# Nanobody variants against a cyanobacterial DUF2470 protein

The target is a DUF2470 domain-containing protein from Cyanobacteriota.

Target sequence: MADPLTPAISDRICKHMNDDHAEAIALYARALGQQPEATAATMLRIDAQGMDLEAQVNGDTVPLRIAFDHELADSEDAHQTLIALVKQARASLTSA

Starting nanobody, numbered sequentially along the chain: QVQLQESGGGLVQPGGSLRLSCAASGFTISNFIMSWVRQAPGEGREWVSYIFVGYDNIYYADSVKGRFTIARDNVKNTLYLLMDSLKSDDTAVYYCARWPVLRPSGRPRDGLFVWGQGTQVTVSS

Modelled complex:
């Protein structure tokens, strides 16, 4: 069952991503956040319009807001969108 | 036109307090990452604090944690930095900044970084 993107659902998604998909978040920061030297990143929040990340770049903390190309309808749309974005991020970094 | 104007700097004794203001025009701060950045004489810029204004997620540099507080007033479209327990090492020009919103295409949606002109804070005995 898909849930609306409330603050509580955002916290759950972010915890899952941070606990289980840390490499994907770093890829988002490098490719989508234009931080090619980022070594790590944390997902702070996701809402219907985008996601907020905090990247580690050369010992500094860099905040990032990455907008989605559509308004997310629910948690299932968020899941599919995040999967698509990691694929996009990997493709972007390997095609150079 | 998009502008940021800082104010509230000045000369203060160690242990003193100041409140910096950053008035924004040409855009609404509520949808952005807003930040304070400082630059001491002969040094590079050092971020101080940032806030994701839409949901008040606030972060501080370790050097200012517990002493500085970032705040905002959406009605006045203004960002604040409340500085307590000031030290000589806090002497710098303080800038307000707006971070861009990025897209998966890698191009900013809402402009580039926007910087104010800065306000001088001097902590001297």
């Amino acid at each position: 069952m898909a849930d609306p993107l409330t603050p509580a659902i955002s916290d759950r998604i972010c915890k899952h991503m941070n606990d289980d998909h840390a490499e994907a978040i770093a890829l988002y920061a490098r490719a989508l956040g234009q931080q090619p030297e980022a070594t790590a990143a944390t997902m702070l929040r996701i809402d219907a319009q985008g996601m907020d990340l905090e990247a580690q770049v050369n010992g500094d903390t860099v905040p990032l807001r990455i907008a989605f190309d559509h308004e997310l309808a629910d948690s299932e749309d968020a899941h599919q969108t995040l999967i698509a974005l990691v694929k996009q991020a990997r493709a972007s970094l390997t095609s150079a | 036109q998009v502008q940021l104007q800082e104010s509230g700097g000045g000369l203060v004794q160690p242990g003193g307090s100041l409140r910096l203001s950053c008035a924004a025009s040409g855009f609404t701060i509520s949808n952005f990452i807003m930040s304070w950045v400082r630059q001491a004489p002969g040094e590079g810029r050092e971020w101080v604090s940032y806030i994701f204004v839409g949901y008040d997620n606030i972060y501080y540099a370790d050097s200012v944690k517990g002493r500085f507080t970032i705040a905002r007033d959406n009605v006045k479209n203004t960002l604040y930095l409340l500085m307590d327990s000031l030290k000589s090492d806090d002497t710098a020009v303080y800038y307000c900044a707006r971070w861009p919103v990025l897209r998966p295409s890698g191009r900013p949606r809402d402009g580039l970084f926007v910087w104010g002109q800065g306000t001088q804070v001097t902590v001297s005995s």

All structures are computed, and every effect on binding is a prediction that no experiment has checked.

## CDR2 and CDR3 along the target's strands

What happens with valine in place of the binder's Tyr50 and tyrosine in place of Val101? Tyr50 hydrogen-bonds to target Glu54 and rests on Pro63, while Val101 lies against target Arg65.

The calculation strongly disfavors this variant relative to the start and finds no reliable binding arrangement. Valine cannot supply the hydrogen bond, a plausible cost, though the added bulk at 101 may also matter.

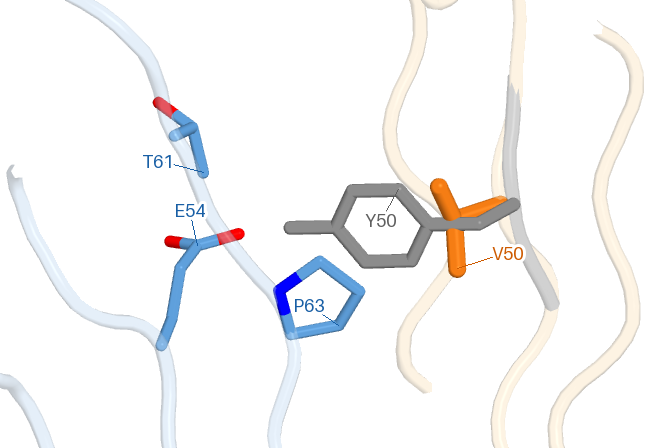
Valine (orange) in place of Tyr50 (gray), overlaid on the earlier pose, with target Glu54, Thr61 and Pro63 in blue. Each close-up shows one of several predicted models, with close polar atoms joined by dashes; the text counts only contacts that most of the models share.

How does CDR3 respond to glutamate in place of Pro100 and tryptophan in place of Pro104? Pro100 only grazes target Arg65, whereas Pro104 meets target Leu85 and hydrogen-bonds through its backbone to Gln88.

The variant is disfavored, and the start remains the running best. Its placement is uncertain, but removing both prolines may loosen the loop.

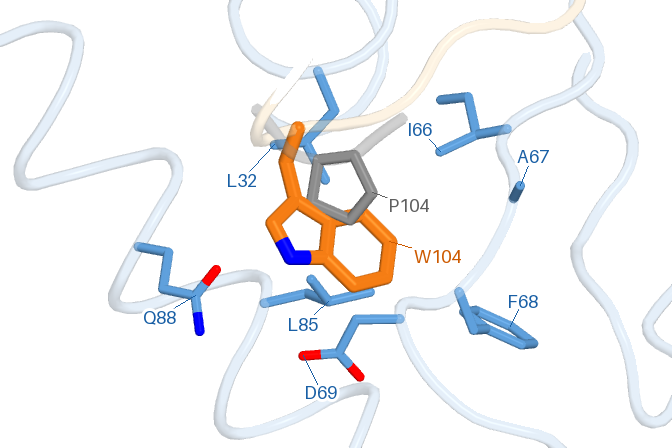
Tryptophan in place of Pro104, with target Ala67, Leu85 and Gln88.

What follows from threonine in place of both Tyr55 and Asn57 in CDR2? Tyr55 contacts target Arg45 and Asp52, hydrogen-bonding to the latter, and Asn57 brushes target Leu44.

The calculation disfavors the pair, so neither is kept. No dependable complex emerges to show which substitution is responsible.

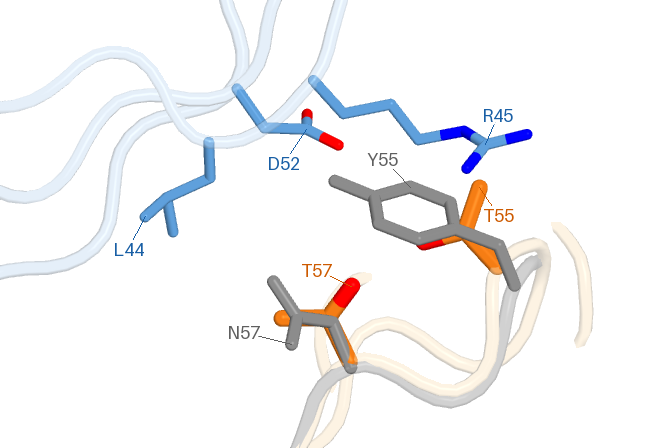
Threonines in place of Tyr55 and Asn57, overlaid on the earlier pose beside target Leu44, Arg45 and Asp52.

What if threonine in place of Tyr55 comes instead with tryptophan in place of Leu102? The binder's Leu102 touches target Gly33 and forms backbone-to-backbone hydrogen bonds with target Arg65 and Ala67.

This variant is strongly favored and becomes the running best, carrying both substitutions forward. Thr55 keeps contact with target Arg45 but gives up Asp52. Trp102 preserves the backbone pairing and covers target Gln34 as well as Gly33. The broad indole ring may suit that target loop better than leucine does, although its contribution is not isolated.

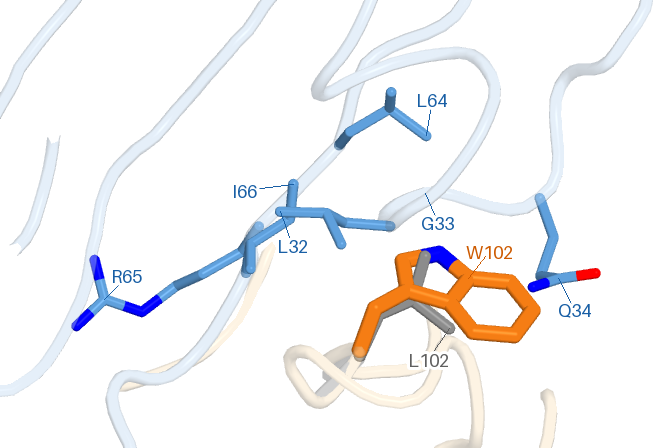
Tryptophan in place of Leu102, with target Gly33, Gln34 and Arg65.

How does the binder fare with tyrosine in place of that Trp102 and asparagine in place of Asp110, which has no lasting target contact?

The calculation disfavors the variant. Tyr102 retains the backbone pairing, still meets target Gly33 and Gln34, and adds Leu64, while Asn110 stays unengaged. These contacts do not explain the result; ring shape or the lost charge could be involved.

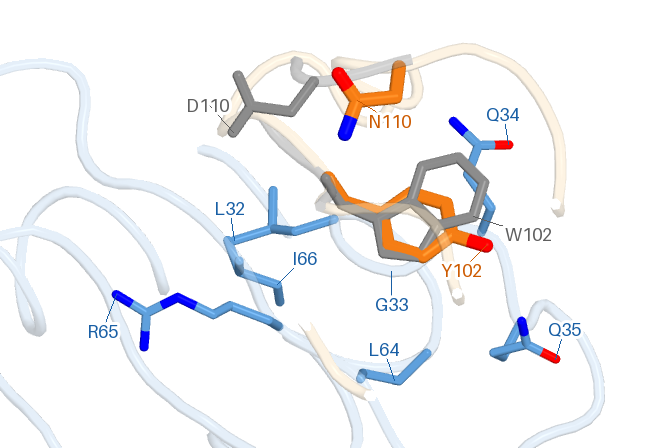
Tyrosine in place of Trp102 and asparagine in place of Asp110, with target Gly33, Gln34 and Leu64.

What is the effect of isoleucine in place of Trp99 and asparagine in place of Pro104? The binder's Trp99 sits on target Pro63, and its Pro104 meets the target helix at Leu85 and Gln88.

This combination is disfavored. Ile99 still reaches Pro63, Asn104 keeps the helix contacts and adds target Phe68 and Asp69, and binder Val53 gains target Arg65. The wider contact may fail to repay the loss of an aromatic ring at 99 or of proline's rigidity at 104.

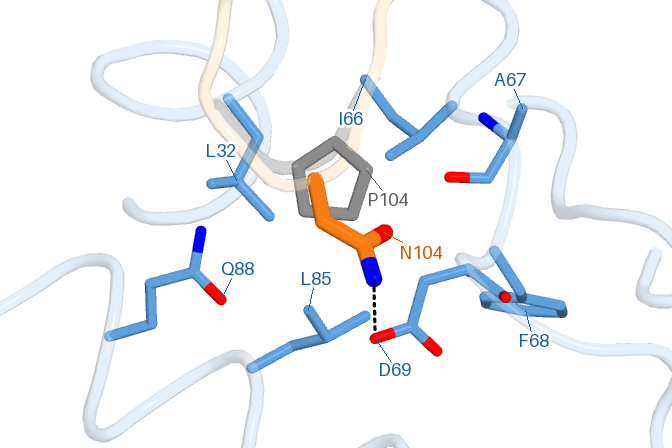
Asparagine in place of Pro104, with target Phe68, Asp69, Leu85 and Gln88.

What comes of leucine in place of the binder's Tyr50 together with tyrosine in place of Trp102? Tyr50 engages target Glu54 and Pro63, and Trp102 covers target Gly33 and Gln34.

The variant is disfavored, leaving the running best unchanged. Leu50 holds Pro63 but loses the hydrogen bond to Glu54, and Tyr102 again adds target Leu64. The missing bond is a likely cost, but Tyr102 has now appeared in two disfavored variants and may share the blame.

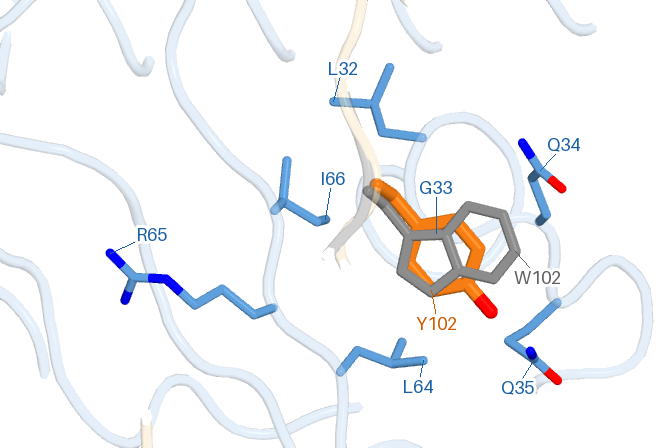
Tyrosine in place of Trp102, with target Gly33, Gln34 and Leu64.

## CDR1 and its neighbors around target Pro63

How do valine in place of Ile33 and tyrosine in place of Phe52 affect the binder? Ile33 spans target Pro63, Leu64 and Arg65, and Phe52 lies against target Leu44, Asp52 and Pro63.

Although both substitutions are conservative, the calculation strongly disfavors the variant and cannot place it reliably. This patch may fit too closely to accept a shorter aliphatic chain, an added hydroxyl, or both together.

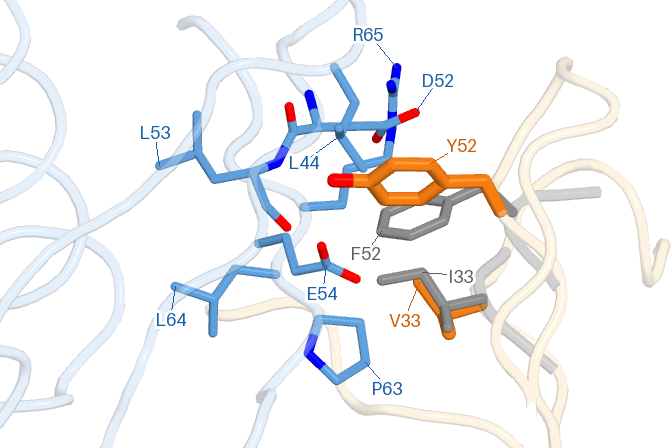
Valine in place of Ile33 and tyrosine in place of Phe52, overlaid on the earlier pose near target Leu44, Asp52 and Pro63.

What about tryptophan in place of Ile33 and lysine in place of Phe52, facing those same target residues?

This variant is also strongly disfavored, with no settled binding geometry. Lysine could in principle pair with target Asp52, but crowding by tryptophan or the loss of the phenyl ring may outweigh any attraction.

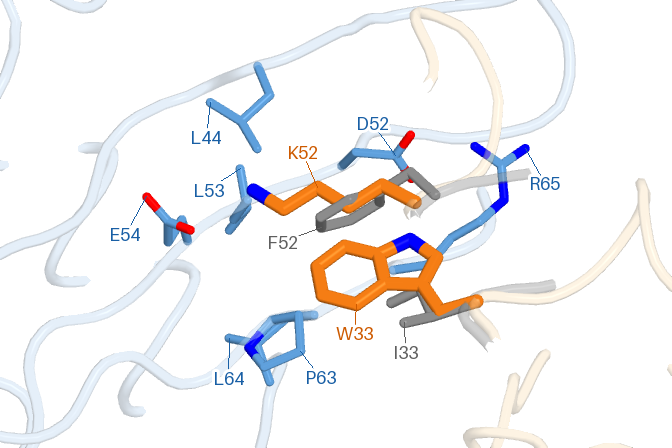
Tryptophan in place of Ile33 and lysine in place of Phe52, overlaid on the earlier pose near target Asp52, Pro63 and Arg65.

What results from serine in place of Ile33 and alanine in place of Gly106? The binder's Ile33 covers target Pro63 through Arg65, while its Gly106 only skims target Leu32 and Gln34.

The variant is probably disfavored and is not kept. The binder shifts, leaving Ser33 in faint contact with target Asp52 and Ala106 without a steady partner. Binder Phe52 and Val53 pick up target Arg45, and Val53 also meets Arg65. However, binder Tyr50 leaves target Pro63, and Pro104 leaves the helix. This suggests that isoleucine's nonpolar bulk helps set the binder's orientation.

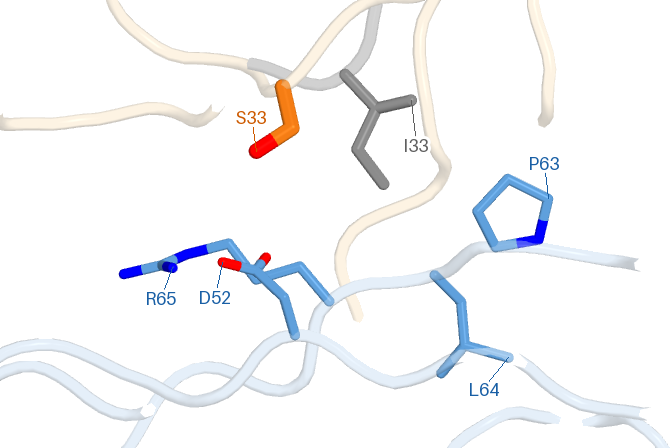
Serine in place of Ile33, with target Asp52, Pro63, Leu64 and Arg65.

## Around target Arg65 and Arg45

How does CDR3 take glutamine in place of Val101 and glutamate in place of Phe113? Val101 touches target Arg65 and Ala67, and Phe113 has no persistent target contact.

The calculation favors this variant, and both substitutions enter the running best. Gln101 lies against Arg65 and hydrogen-bonds to it, while Glu113 finds no steady partner. Elsewhere, binder Trp47, Tyr50 and Phe52 gain target Thr61, Leu44 and Leu64, respectively. The benefit could come from the new bond, this broader packing or an indirect effect of Glu113.

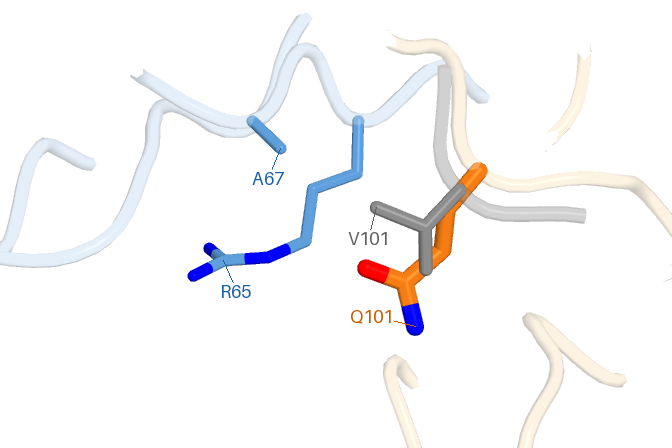
Glutamine in place of Val101, with target Arg65 and Ala67.

What happens with threonine in place of Asn57 and alanine in place of Pro104? The binder's Asn57 now hydrogen-bonds to target Arg45 and Asp52, and its Pro104 rests on target Ala67 with a backbone bond to Gln88.

The pair is disfavored. Thr57 touches Arg45 but loses asparagine's hydrogen bonds, while Ala104 bonds through its backbone to Ala67 and Gln88. Binder Tyr59 also loses a hydrogen bond to target Arg45, and Phe52 leaves target Leu64. A weakened polar network is a plausible cause, as is a more flexible CDR3.

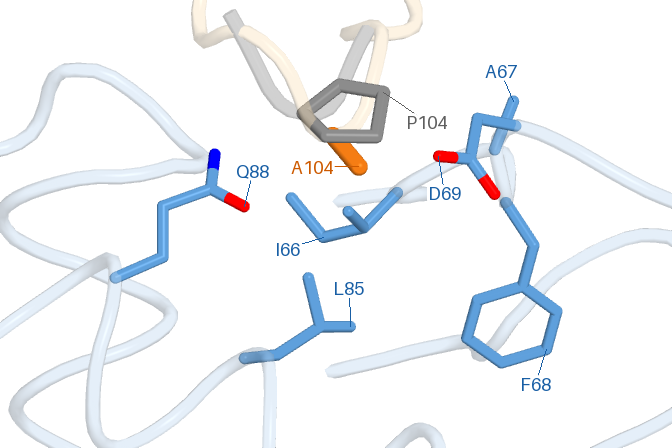
Alanine in place of Pro104, with target Ala67, Leu85 and Gln88.

What is the outcome of tyrosine in place of Trp99 and valine in place of Gln101? The binder's Trp99 covers target Val62 and Pro63, and its Gln101 hydrogen-bonds to target Arg65.

Favored by the calculation, this variant becomes the running best. Tyr99 covers the same residues, and the restored Val101 touches Arg65 without the hydrogen bond. The contacts do not account for the gain, though the smaller ring may fit more comfortably. Glutamine's bond appears dispensable here.

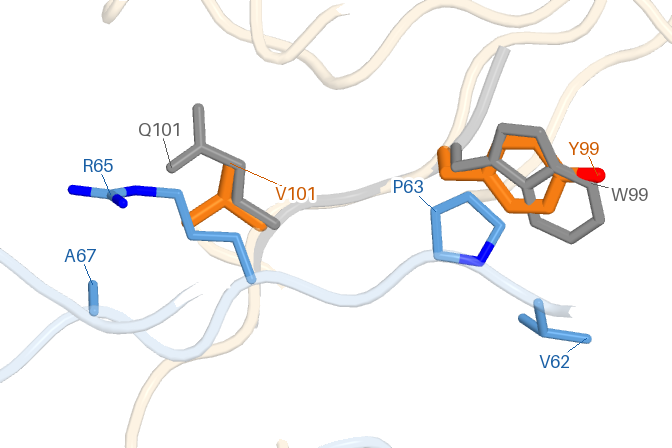
Tyrosine in place of Trp99 and valine in place of Gln101, with target Val62, Pro63 and Arg65.

How does the binder respond to methionine in place of Phe52 and valine in place of Arg103? Phe52 now contacts target Asp52, Leu64 and Arg65, while Arg103 lightly brushes target Leu32 and Ala67.

The calculation strongly disfavors the variant. Met52 settles against target Leu44, Asp52 and Pro63, and Val103 grazes Ala67. Binder Tyr50 gains target Thr61, but Asn57 loses its packing against target Arg45 and its bond to Asp52, and Pro104 leaves target Ala67. The flat phenyl ring may organize its neighbors as methionine cannot, although removing arginine could also contribute.

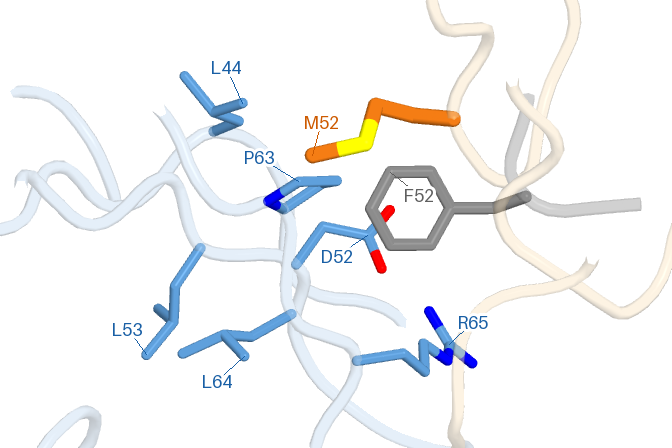
Methionine in place of Phe52, with target Leu44, Asp52, Pro63, Leu64 and Arg65.

## Target Glu54 and the Gly33–Gln34 edge

What follows from aspartate in place of Tyr50 and glycine in place of Ile58 in CDR2? Tyr50 contacts target Leu44 and Pro63 and hydrogen-bonds to Glu54, whereas Ile58 scarcely reaches target Arg45.

This variant is strongly disfavored and yields no trustworthy complex. Aspartate would remove the ring and bring negative charge near Glu54, and glycine may destabilize the binder's own strand.

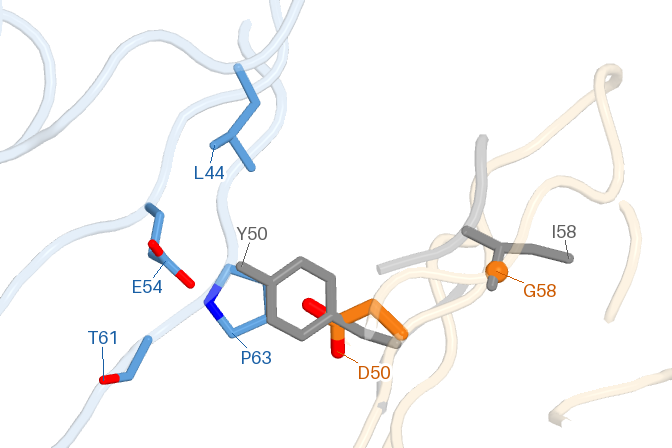
Aspartate in place of Tyr50 and glycine in place of Ile58, overlaid on the earlier pose near target Leu44, Glu54 and Pro63.

What about glutamine in place of the same Tyr50, with histidine in place of Trp102? Besides its backbone pairing, the binder's Trp102 now covers target Gly33, Gln34 and Ile66 and hydrogen-bonds to the Gly33 backbone.

The calculation strongly disfavors this pair too, and the binder's position is unresolved. Both replacements can form hydrogen bonds, so the missing ingredient may be the reach and surface of the larger rings.

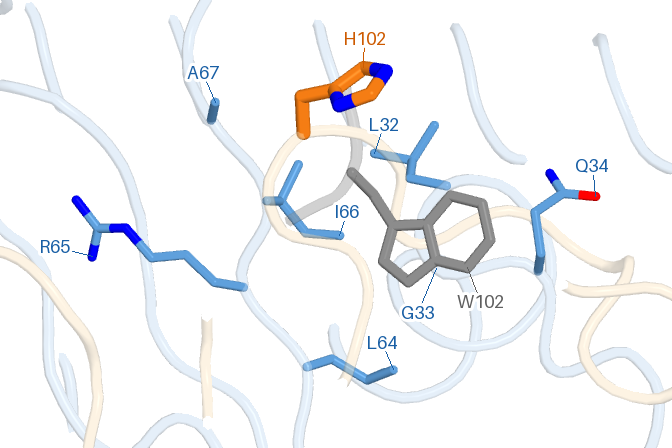
Histidine in place of Trp102, overlaid on the earlier pose near target Gly33, Gln34 and Ile66.

How does a variant with valine in place of Ile33 and tyrosine in place of Trp102 compare? The binder's Ile33 spans target Pro63 through Arg65, and its Trp102 lies over target Gly33, Gln34 and Ile66.

It is disfavored. Val33 retains only Pro63. Tyr102 keeps the packing and backbone pairing but lacks the hydrogen bond to Gly33, and binder Phe52 gains target Leu44. Either the shorter reach at 33 or the missing bond could explain the result.

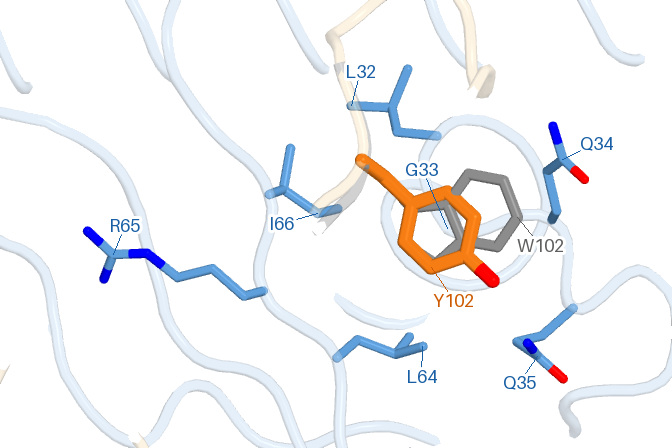
Tyrosine in place of Trp102, with target Gly33, Gln34 and Ile66.

## The whole interface

The best design overall has threonine in place of Tyr55, tyrosine in place of Trp99, tryptophan in place of Leu102 and glutamate in place of Phe113. The calculation strongly favors it over the start and models its interface with confidence.

Its sequence: QVQLQESGGGLVQPGGSLRLSCAASGFTISNFIMSWVRQAPGEGREWVSYIFVGTDNIYYADSVKGRFTIARDNVKNTLYLLMDSLKSDDTAVYYCARYPVWRPSGRPRDGLEVWGQGTQVTVSS

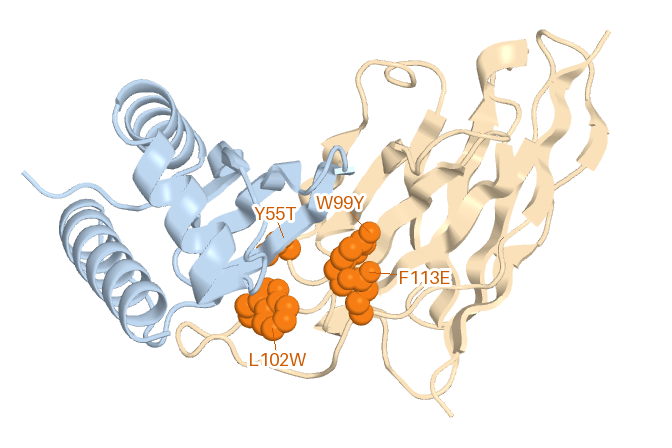
The whole complex, with the target pale blue, the binder pale orange and side chains that differ from the start as orange spheres.

The predictions favor a binder that covers the target strand from Thr61 to Ala67. In CDR3, they favor tyrosine at 99 over target Val62 and Pro63, with valine at 101 sufficing beside target Arg65. Position 102 pairs its backbone with the strand, and tryptophan there also reaches target Gly33, Gln34 and Ile66. Proline at 104 extends the interface to the target helix at Leu85 and Gln88.

Outside CDR3, the favored design packs Ile33 and Phe52 against the same strand, with Tyr50 hydrogen-bonding to target Glu54 and framework Trp47 to target Thr61. The binder's Asn57 and Tyr59 provide polar partners for the patch formed by target Arg45 and Asp52.

Because substitutions come in pairs, preferences at single positions remain inferences. With that caution, the predictions argue against replacing the binder's Ile33, Tyr50, Phe52, Asn57 or Pro104, or shrinking the ring at 102, even when the substitution looks conservative or adds contacts.